This site on a streptococcal TIR domain-containing protein poses a problem of mixed chemistry. The target's aromatic F50, F68 and F71 lie close to its charged E41, R44 and K61, with loops offering backbone hydrogen-bonding groups in between. A binder has to cover the greasy parts without stranding the polar ones.

Target sequence: MRLYLSKHQDRHQSLIETLDAYGIAYELVDFEQLKKEDVLEWMRLSPDCFAFLTPTCLIYKRRDNLPFSRFLDIIWDNRARSLRLPLIVDKGHVYPDVTLEDLRTFLPRELKAEKRQALKALLSV

Starting minibinder, 66 residues: SSLRERLLELFAEYGIDEDQAEEAYRIVKEEGSKSVYEAKEALMERFPDYSVSFLSELLQIVSESQ

The two are predicted to dock like this:
Amino acid sequence: MRLYLSKHQDRHQSLIETLDAYGIAYELVDFEQLKKEDVLEWMRLSPDCFAFLTPTCLIYKRRDNLPFSRFLDIIWDNRARSLRLPLIVDKGHVYPDVTLEDLRTFLPRELKAEKRQALKALLSV
Amino acid sequence: SSLRERLLELFAEYGIDEDQAEEAYRIVKEEGSKSVYEAKEALMERFPDYSVSFLSELLQIVSESQ
């Protein structure tokens, strides 16, 4: 699993804390560490190769005569606003605009059972 | 329609010659035997200067061929 943060990484601390609490192994990629090659990888992994783009950026998809190489430059030069971050890449799947609620889908079933038992024990006391 | 027919139709719709459509077909057959990911990578490298609409449709055909 790789977690890609927006430039507002302080707003995503709860995502990091939740993944750590779940015991999920992941690589953290800060916004400053993002590479153009990462964006190209997302395009190849996604069934819809532009699913991770913001609505503002998607307007350019419909322009006549816009070459793909130029569109990629627009995406990259405006990456602070063009990309639906934070984003997870896991097991060949791309999950753009990840929320805390979305993270529950990554929780291992064994760990979910342990947390449920721990909560039941706590509430019984 | 076969994969080859879909590629020929797409390239013709965008006014791109048949020789390049045959090259795209060869790329998908050769790289697509490995994975859809590698086929898409090779196509994105080969056709970077065609329109976003063209590339989007090309990659969609590759995804649907699996």

The binder meets the site with helix 3, helix 4 and the loop between them. Every structure and binding effect here is computed by a predictive model, and none is measured. Each mutant is built from and compared with the parent, the best design so far.

## Mutant 1: Y37K

Y37K underperforms the parent in silico. The binder's Y37, on helix 3, lies against target E41, R44 and L45 and hydrogen-bonds to R44. The mutant cannot be placed reliably, so its contacts are unknown, but lysine lacks the broad ring that probably suits this patch.

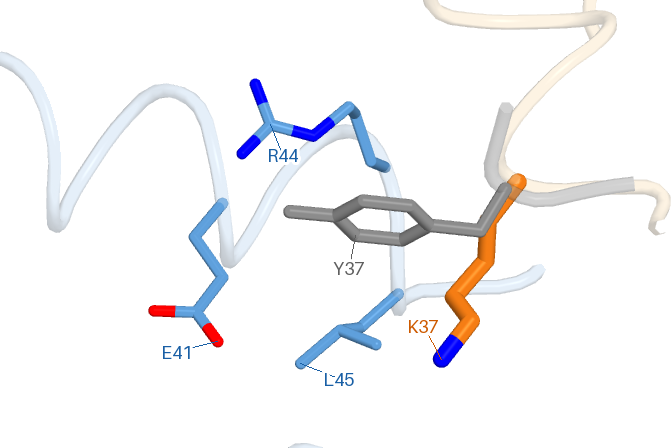
Y37K beside target E41, R44 and L45, with the old side chain gray, the new one orange and target residues blue. Each close-up shows one of several predicted models, with close polar atoms joined by dashes; the text counts only contacts that most of the models share.

## Mutant 2: K40T/V52R/L55K

K40T/V52R/L55K is a far poorer predicted binder. In the parent, K40 contacts target R44 and hydrogen-bonds to the S46 backbone. On helix 4, V52 meets target F50, K61, L66 and F71, while L55 meets F68. Two new charges on this largely nonpolar face could be costly, but the binding mode is uncertain and no mutation is isolated.

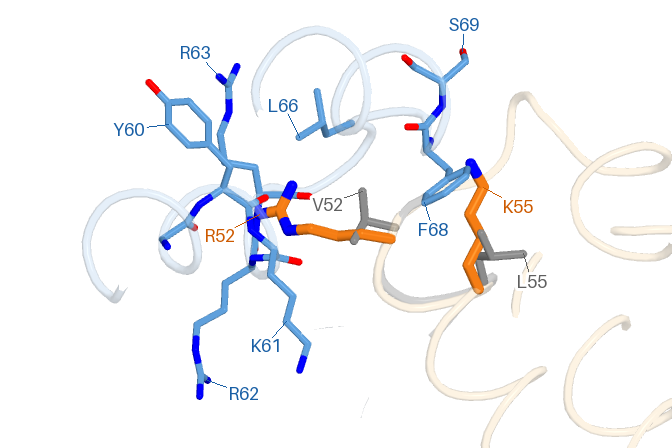
V52R and L55K overlaid on the parent's pose, near target K61, L66 and F68.

## Mutant 3: Y37T

With Y37T, predicted binding falls and no dependable placement emerges. Threonine keeps a hydroxyl but is probably too short to span target E41, R44 and L45. Together with Y37K, this suggests that polarity alone cannot replace tyrosine's ring and reach.

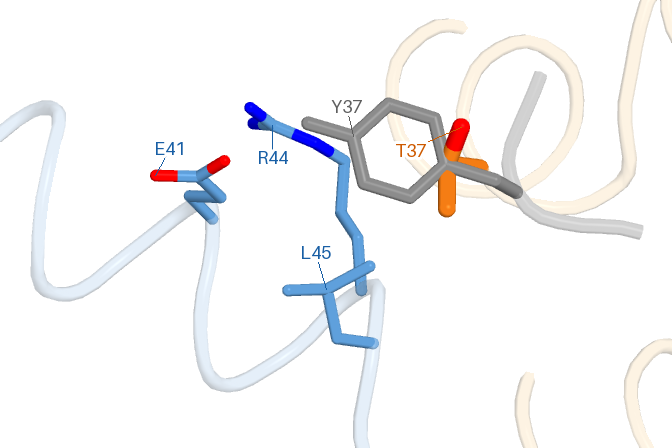
Y37T with target E41, R44 and L45.

## Mutant 4: Y37W/E41D/V52I

Y37W/E41D/V52I underperforms by a wide margin in silico. Each mutation keeps its chemical class but changes size. The binder's E41, which lies along target R44, gets shorter, while positions 37 and 52 grow. Crowding near target F50 and F71 is one possibility, though the uncertain geometry leaves the cause open.

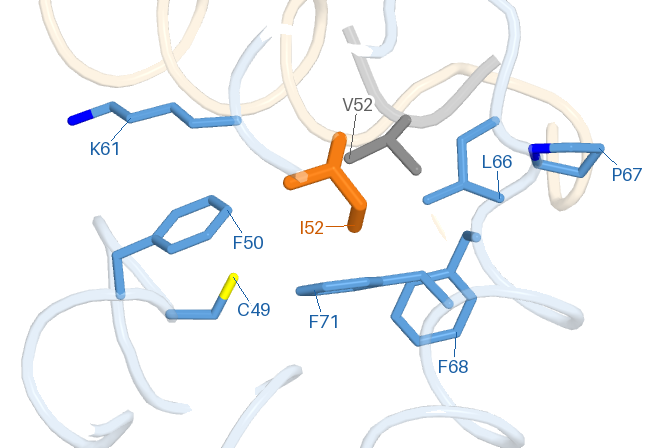
V52I among target F50, K61, L66 and F71.

## Mutant 5: L55Y

L55Y makes a much poorer predicted binder. The parent's leucine rests against target F68, and the model finds no convincing arrangement with tyrosine. Although aromatic rings often pair well, this space may not accommodate a rigid ring and its hydroxyl.

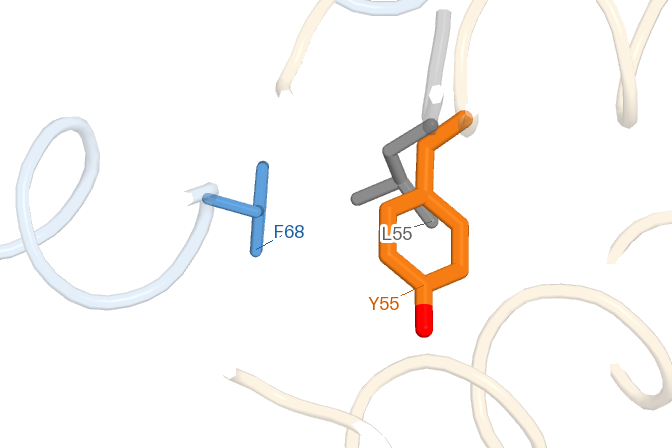
L55Y next to target F68.

## Mutant 6: M44S

M44S sharply underperforms in silico. From helix 3, the binder's methionine reaches target M43, R44 and F68, linking a target helix to the aromatic patch. The mutant's pose is unresolved, but a small polar serine would presumably leave that space unfilled.

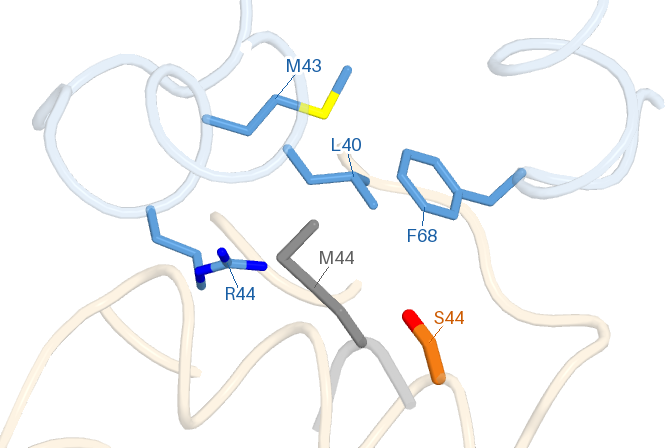
M44S overlaid on the parent's pose, with target L40, M43, R44 and F68.

## Mutant 7: Y50I

Y50I is a far poorer predicted binder, with no trustworthy pose. The binder's Y50 sits in the loop and forms a backbone-to-backbone hydrogen bond with target F68. Isoleucine could make that bond too, so the contacts do not explain the loss. Tyrosine may help shape the loop.

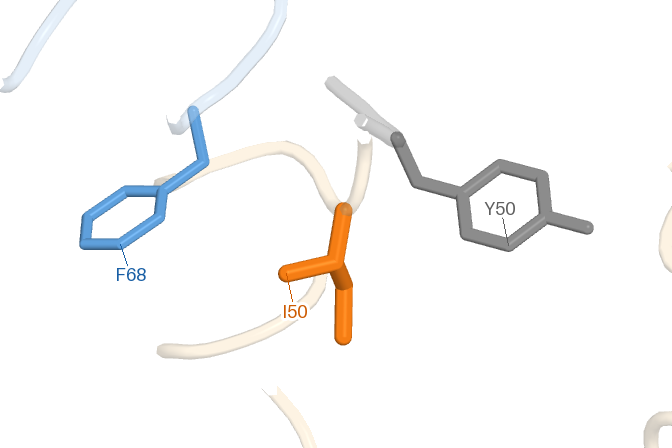
Y50I overlaid on the parent's pose, beside target F68.

## Mutant 8: K40M/E41D/D49N

Predicted binding drops steeply with K40M/E41D/D49N. Methionine cannot donate the binder K40's hydrogen bond to the target S46 backbone, and aspartate has less reach toward target R44. Asparagine neutralizes the binder's loop residue D49, which hydrogen-bonds to target S69. Any of these could matter, and the new contacts are undetermined.

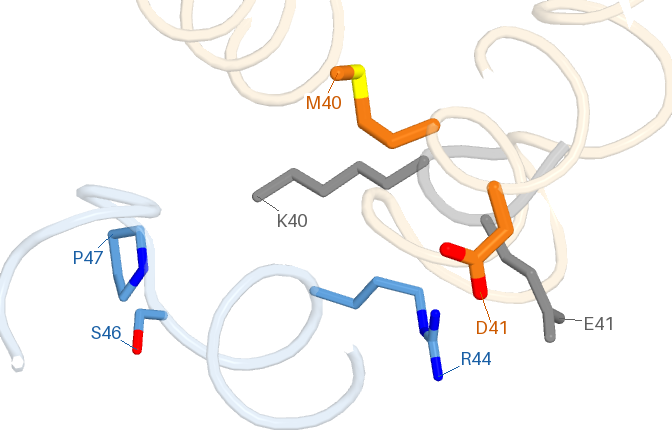
K40M and E41D overlaid on the parent's pose, near target R44, S46 and P47.

## Mutant 9: M44N

M44N falls far short of the parent in silico and has no well-defined placement. Asparagine is larger than serine, yet would still bring a polar group to target M43 and F68. Both results point to a need for nonpolar coverage here.

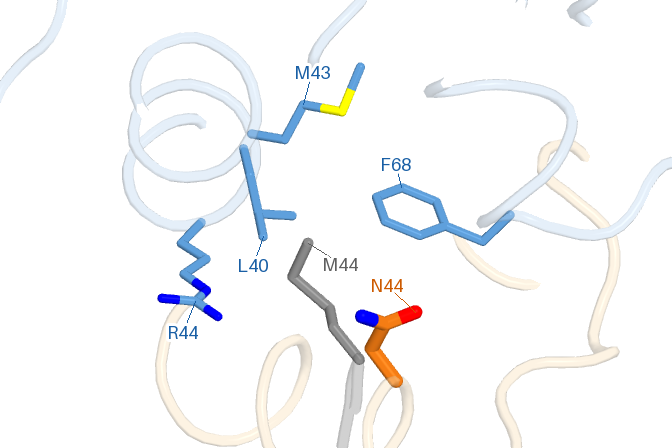
M44N facing target L40, M43, R44 and F68.

## Mutant 10: Y37F/E41H/L55V

Y37F/E41H/L55V is a much poorer predicted binder. The binder loses both a hydroxyl and a negative charge beside target R44, and valine offers less reach toward target F68. With three mutations and an unreliable pose, the hydroxyl's own worth remains unknown.

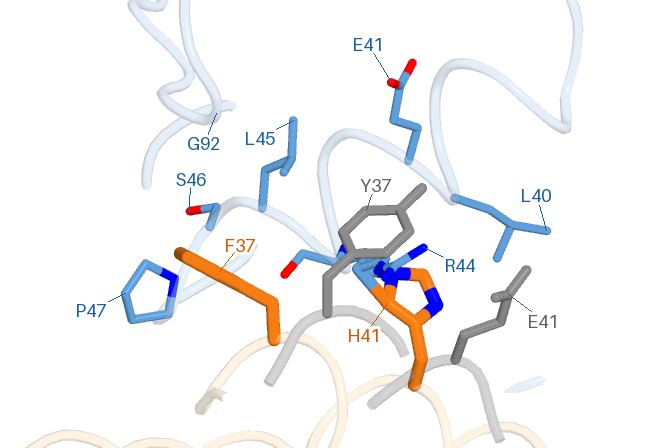
Y37F and E41H near target E41, R44 and L45.

## Mutant 11: K40L/D49R/L59K

K40L/D49R/L59K underperforms heavily in silico. It removes the binder amine that bonds to the target S46 backbone, reverses the charge beside target S69, and puts lysine where helix 4's L59 contacts target C49. The model cannot settle on a complex, and these effects cannot be separated.

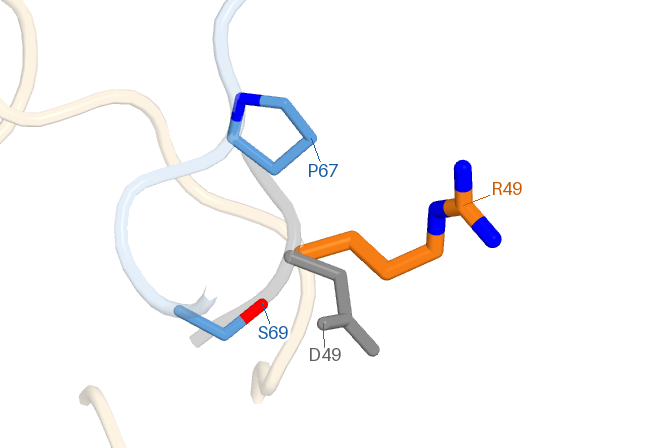
D49R overlaid on the parent's pose, beside target P67 and S69.

## Mutant 12: D49S

D49S alone gives a far poorer predicted binder, with its placement in doubt. Serine can hydrogen-bond, but it is shorter than aspartate and uncharged. The binder's carboxylate may be a better partner for target S69, or may stabilize its own loop.

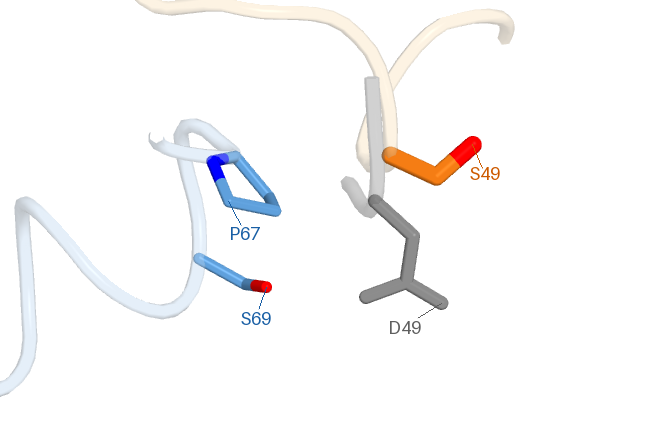
D49S with target P67 and S69.

## Mutant 13: V52A

V52A outperforms the parent by a large margin in silico. Alanine gives up valine's side-chain contacts with target K61 and L66, but keeps F50, F71 and the backbone hydrogen bond to L66. The binder's P48 also gains a backbone-to-backbone hydrogen bond with target F68. The smaller side chain probably lets the neighboring loop seat more snugly, which would fit the losses with arginine and isoleucine, though those came with other mutations. V52A joins the parent.

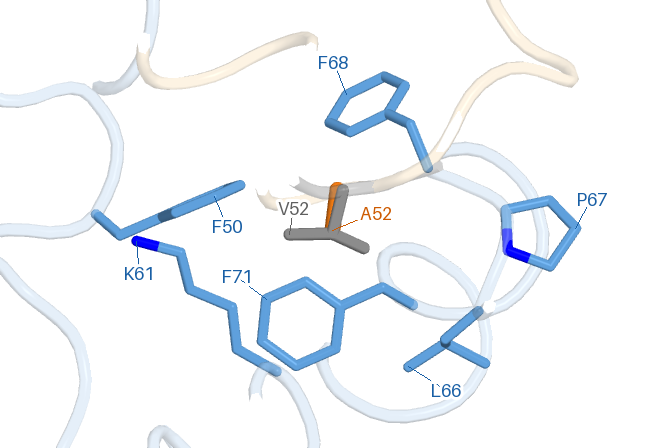
V52A among target F50, K61, L66, F68 and F71.

## Mutant 14: Y14H

Y14H leaves predicted binding about the same. Position 14 is on the binder's helix 1, and neither ring makes a persistent contact with the target. The parent keeps tyrosine.

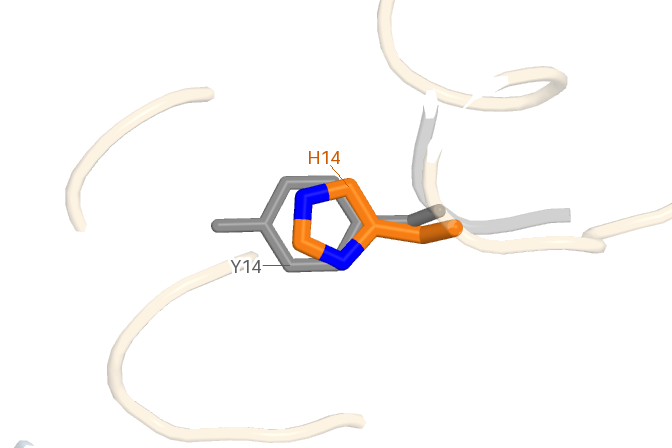
Y14H, with no target residue close enough to draw.

## Mutant 15: P48S

P48S is a better predicted binder. Serine retains proline's backbone hydrogen bonds with target F68 and S69, so the contacts do not explain the gain. Releasing proline's ring constraint may let the binder's loop form those bonds with less strain. P48S is carried forward.

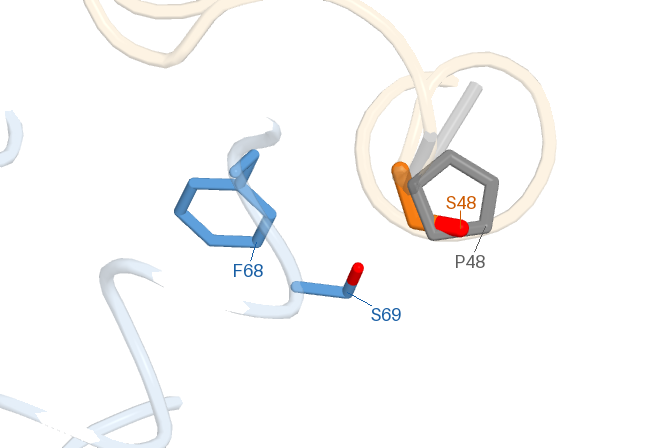
P48S alongside target F68 and S69.

## Mutant 16: Y14H

Y14H, now on the parent carrying V52A/P48S, again performs about equally in silico. The binder's position 14 still has no lasting target contact with either side chain, and the mutation is set aside.

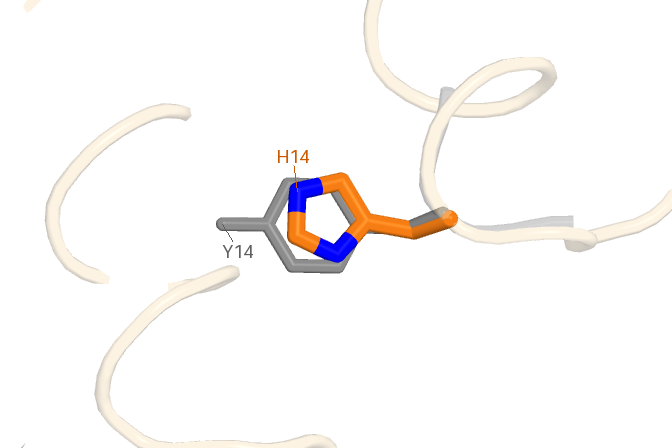
Y14H in the updated parent, with no target residue near enough to show.

## Mutant 17: M44F

M44F greatly underperforms in silico. Phenylalanine keeps the contacts with target M43, R44 and F68 and adds C49, while the binder's A52 now touches target K61. However, the binder's S48 loses a backbone hydrogen bond to target S69. The rigid ring may shift the loop out of alignment. Taken with serine and asparagine, this suggests that position 44 needs methionine's flexible shape as well as its nonpolar surface.

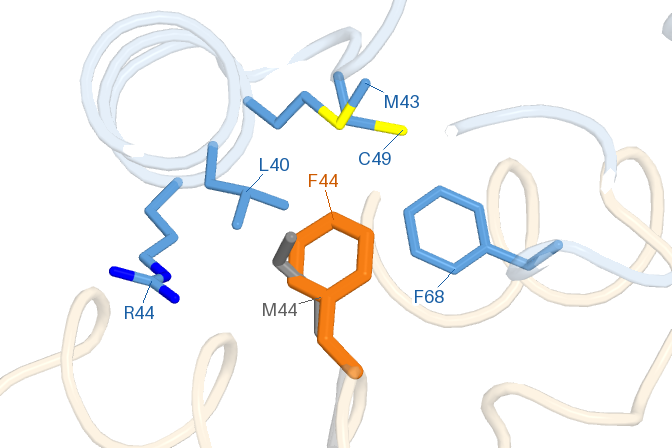
M44F among target M43, R44, C49 and F68.

## Mutant 18: E57R

E57R is roughly level with the parent as a predicted binder. Neither side chain at this helix 4 position engages the target consistently, which may be why reversing the charge matters little. The binder's S63 loses contact with target P47, at no evident cost. The parent keeps glutamate.

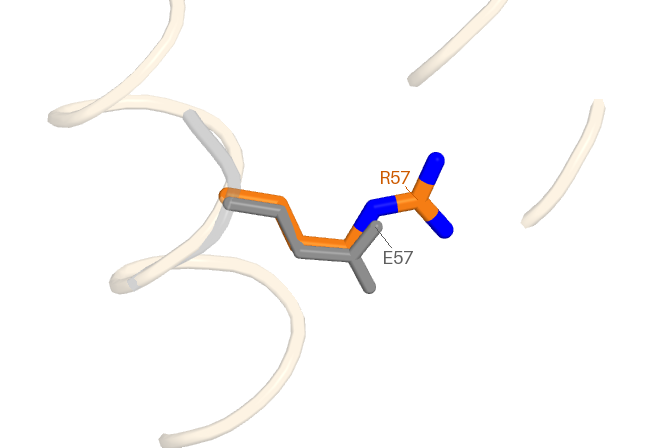
E57R, with no target residue within drawing range.

## Mutant 19: E41K/L55M/Q60M

E41K/L55M/Q60M outperforms the parent in silico. The binder's K41 still lies along target R44, but loses the salt bridge that glutamate makes in the current parent. M55 maintains the contact with target F68. On helix 4, M60 rests against target P47 and D48, which glutamine only grazes. That added coverage is a plausible source of the gain, but no mutation is tested alone. All three are kept.

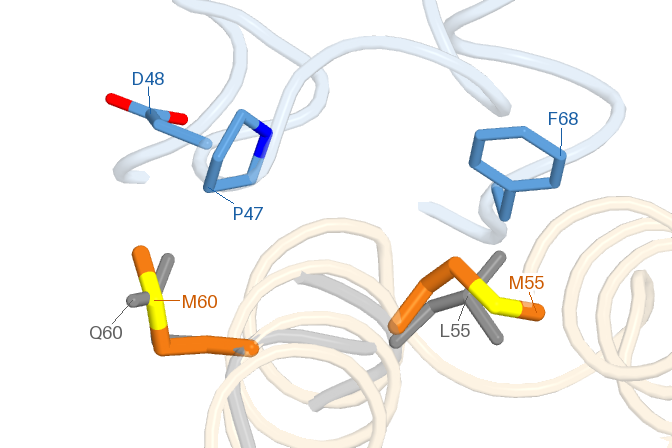
Q60M and L55M with target P47, D48 and F68.

## What this target wants

The best design carries E41K/P48S/V52A/L55M/Q60M. It is a far better predicted binder than the start, and its interface is modelled with confidence.

Final sequence: SSLRERLLELFAEYGIDEDQAEEAYRIVKEEGSKSVYEAKKALMERFSDYSASFMSELLMIVSESQ

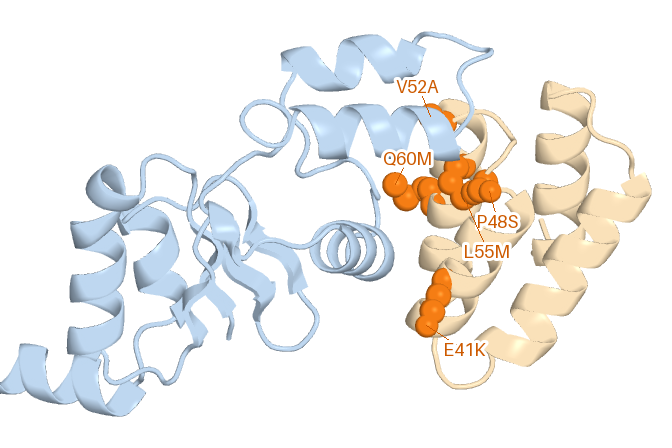
The whole final complex, with the target pale blue, the binder pale orange and side chains that differ from the start as orange spheres.

On binder helix 3, the predictions favor tyrosine at 37 against target E41, R44 and L45, and flexible, nonpolar methionine at 44 against target M43, R44 and F68. The binder's K40 hydrogen-bonds to the target backbone at R44 and S46, though its value is never isolated. A salt bridge from binder position 41 appears dispensable in the final combination.

Through the loop and into helix 4, they favor close backbone pairing with target L66, F68 and S69. That goes with binder serine at 48, aspartate at 49, tyrosine at 50 and, giving the largest gain, a small alanine at 52 beside target F50 and F71. Further along, nonpolar binder residues M55, L59 and M60 cover target F68, C49 and P47/D48 respectively, with the two methionines supported only as part of a triple mutant.

The predictions weigh against lysine or threonine at binder position 37, small polar residues or phenylalanine at 44, serine at 49, isoleucine at 50 and tyrosine at 55. Extra bulk at 52 and new charges on helix 4's contact face also look unfavorable, on weaker evidence from combined mutations.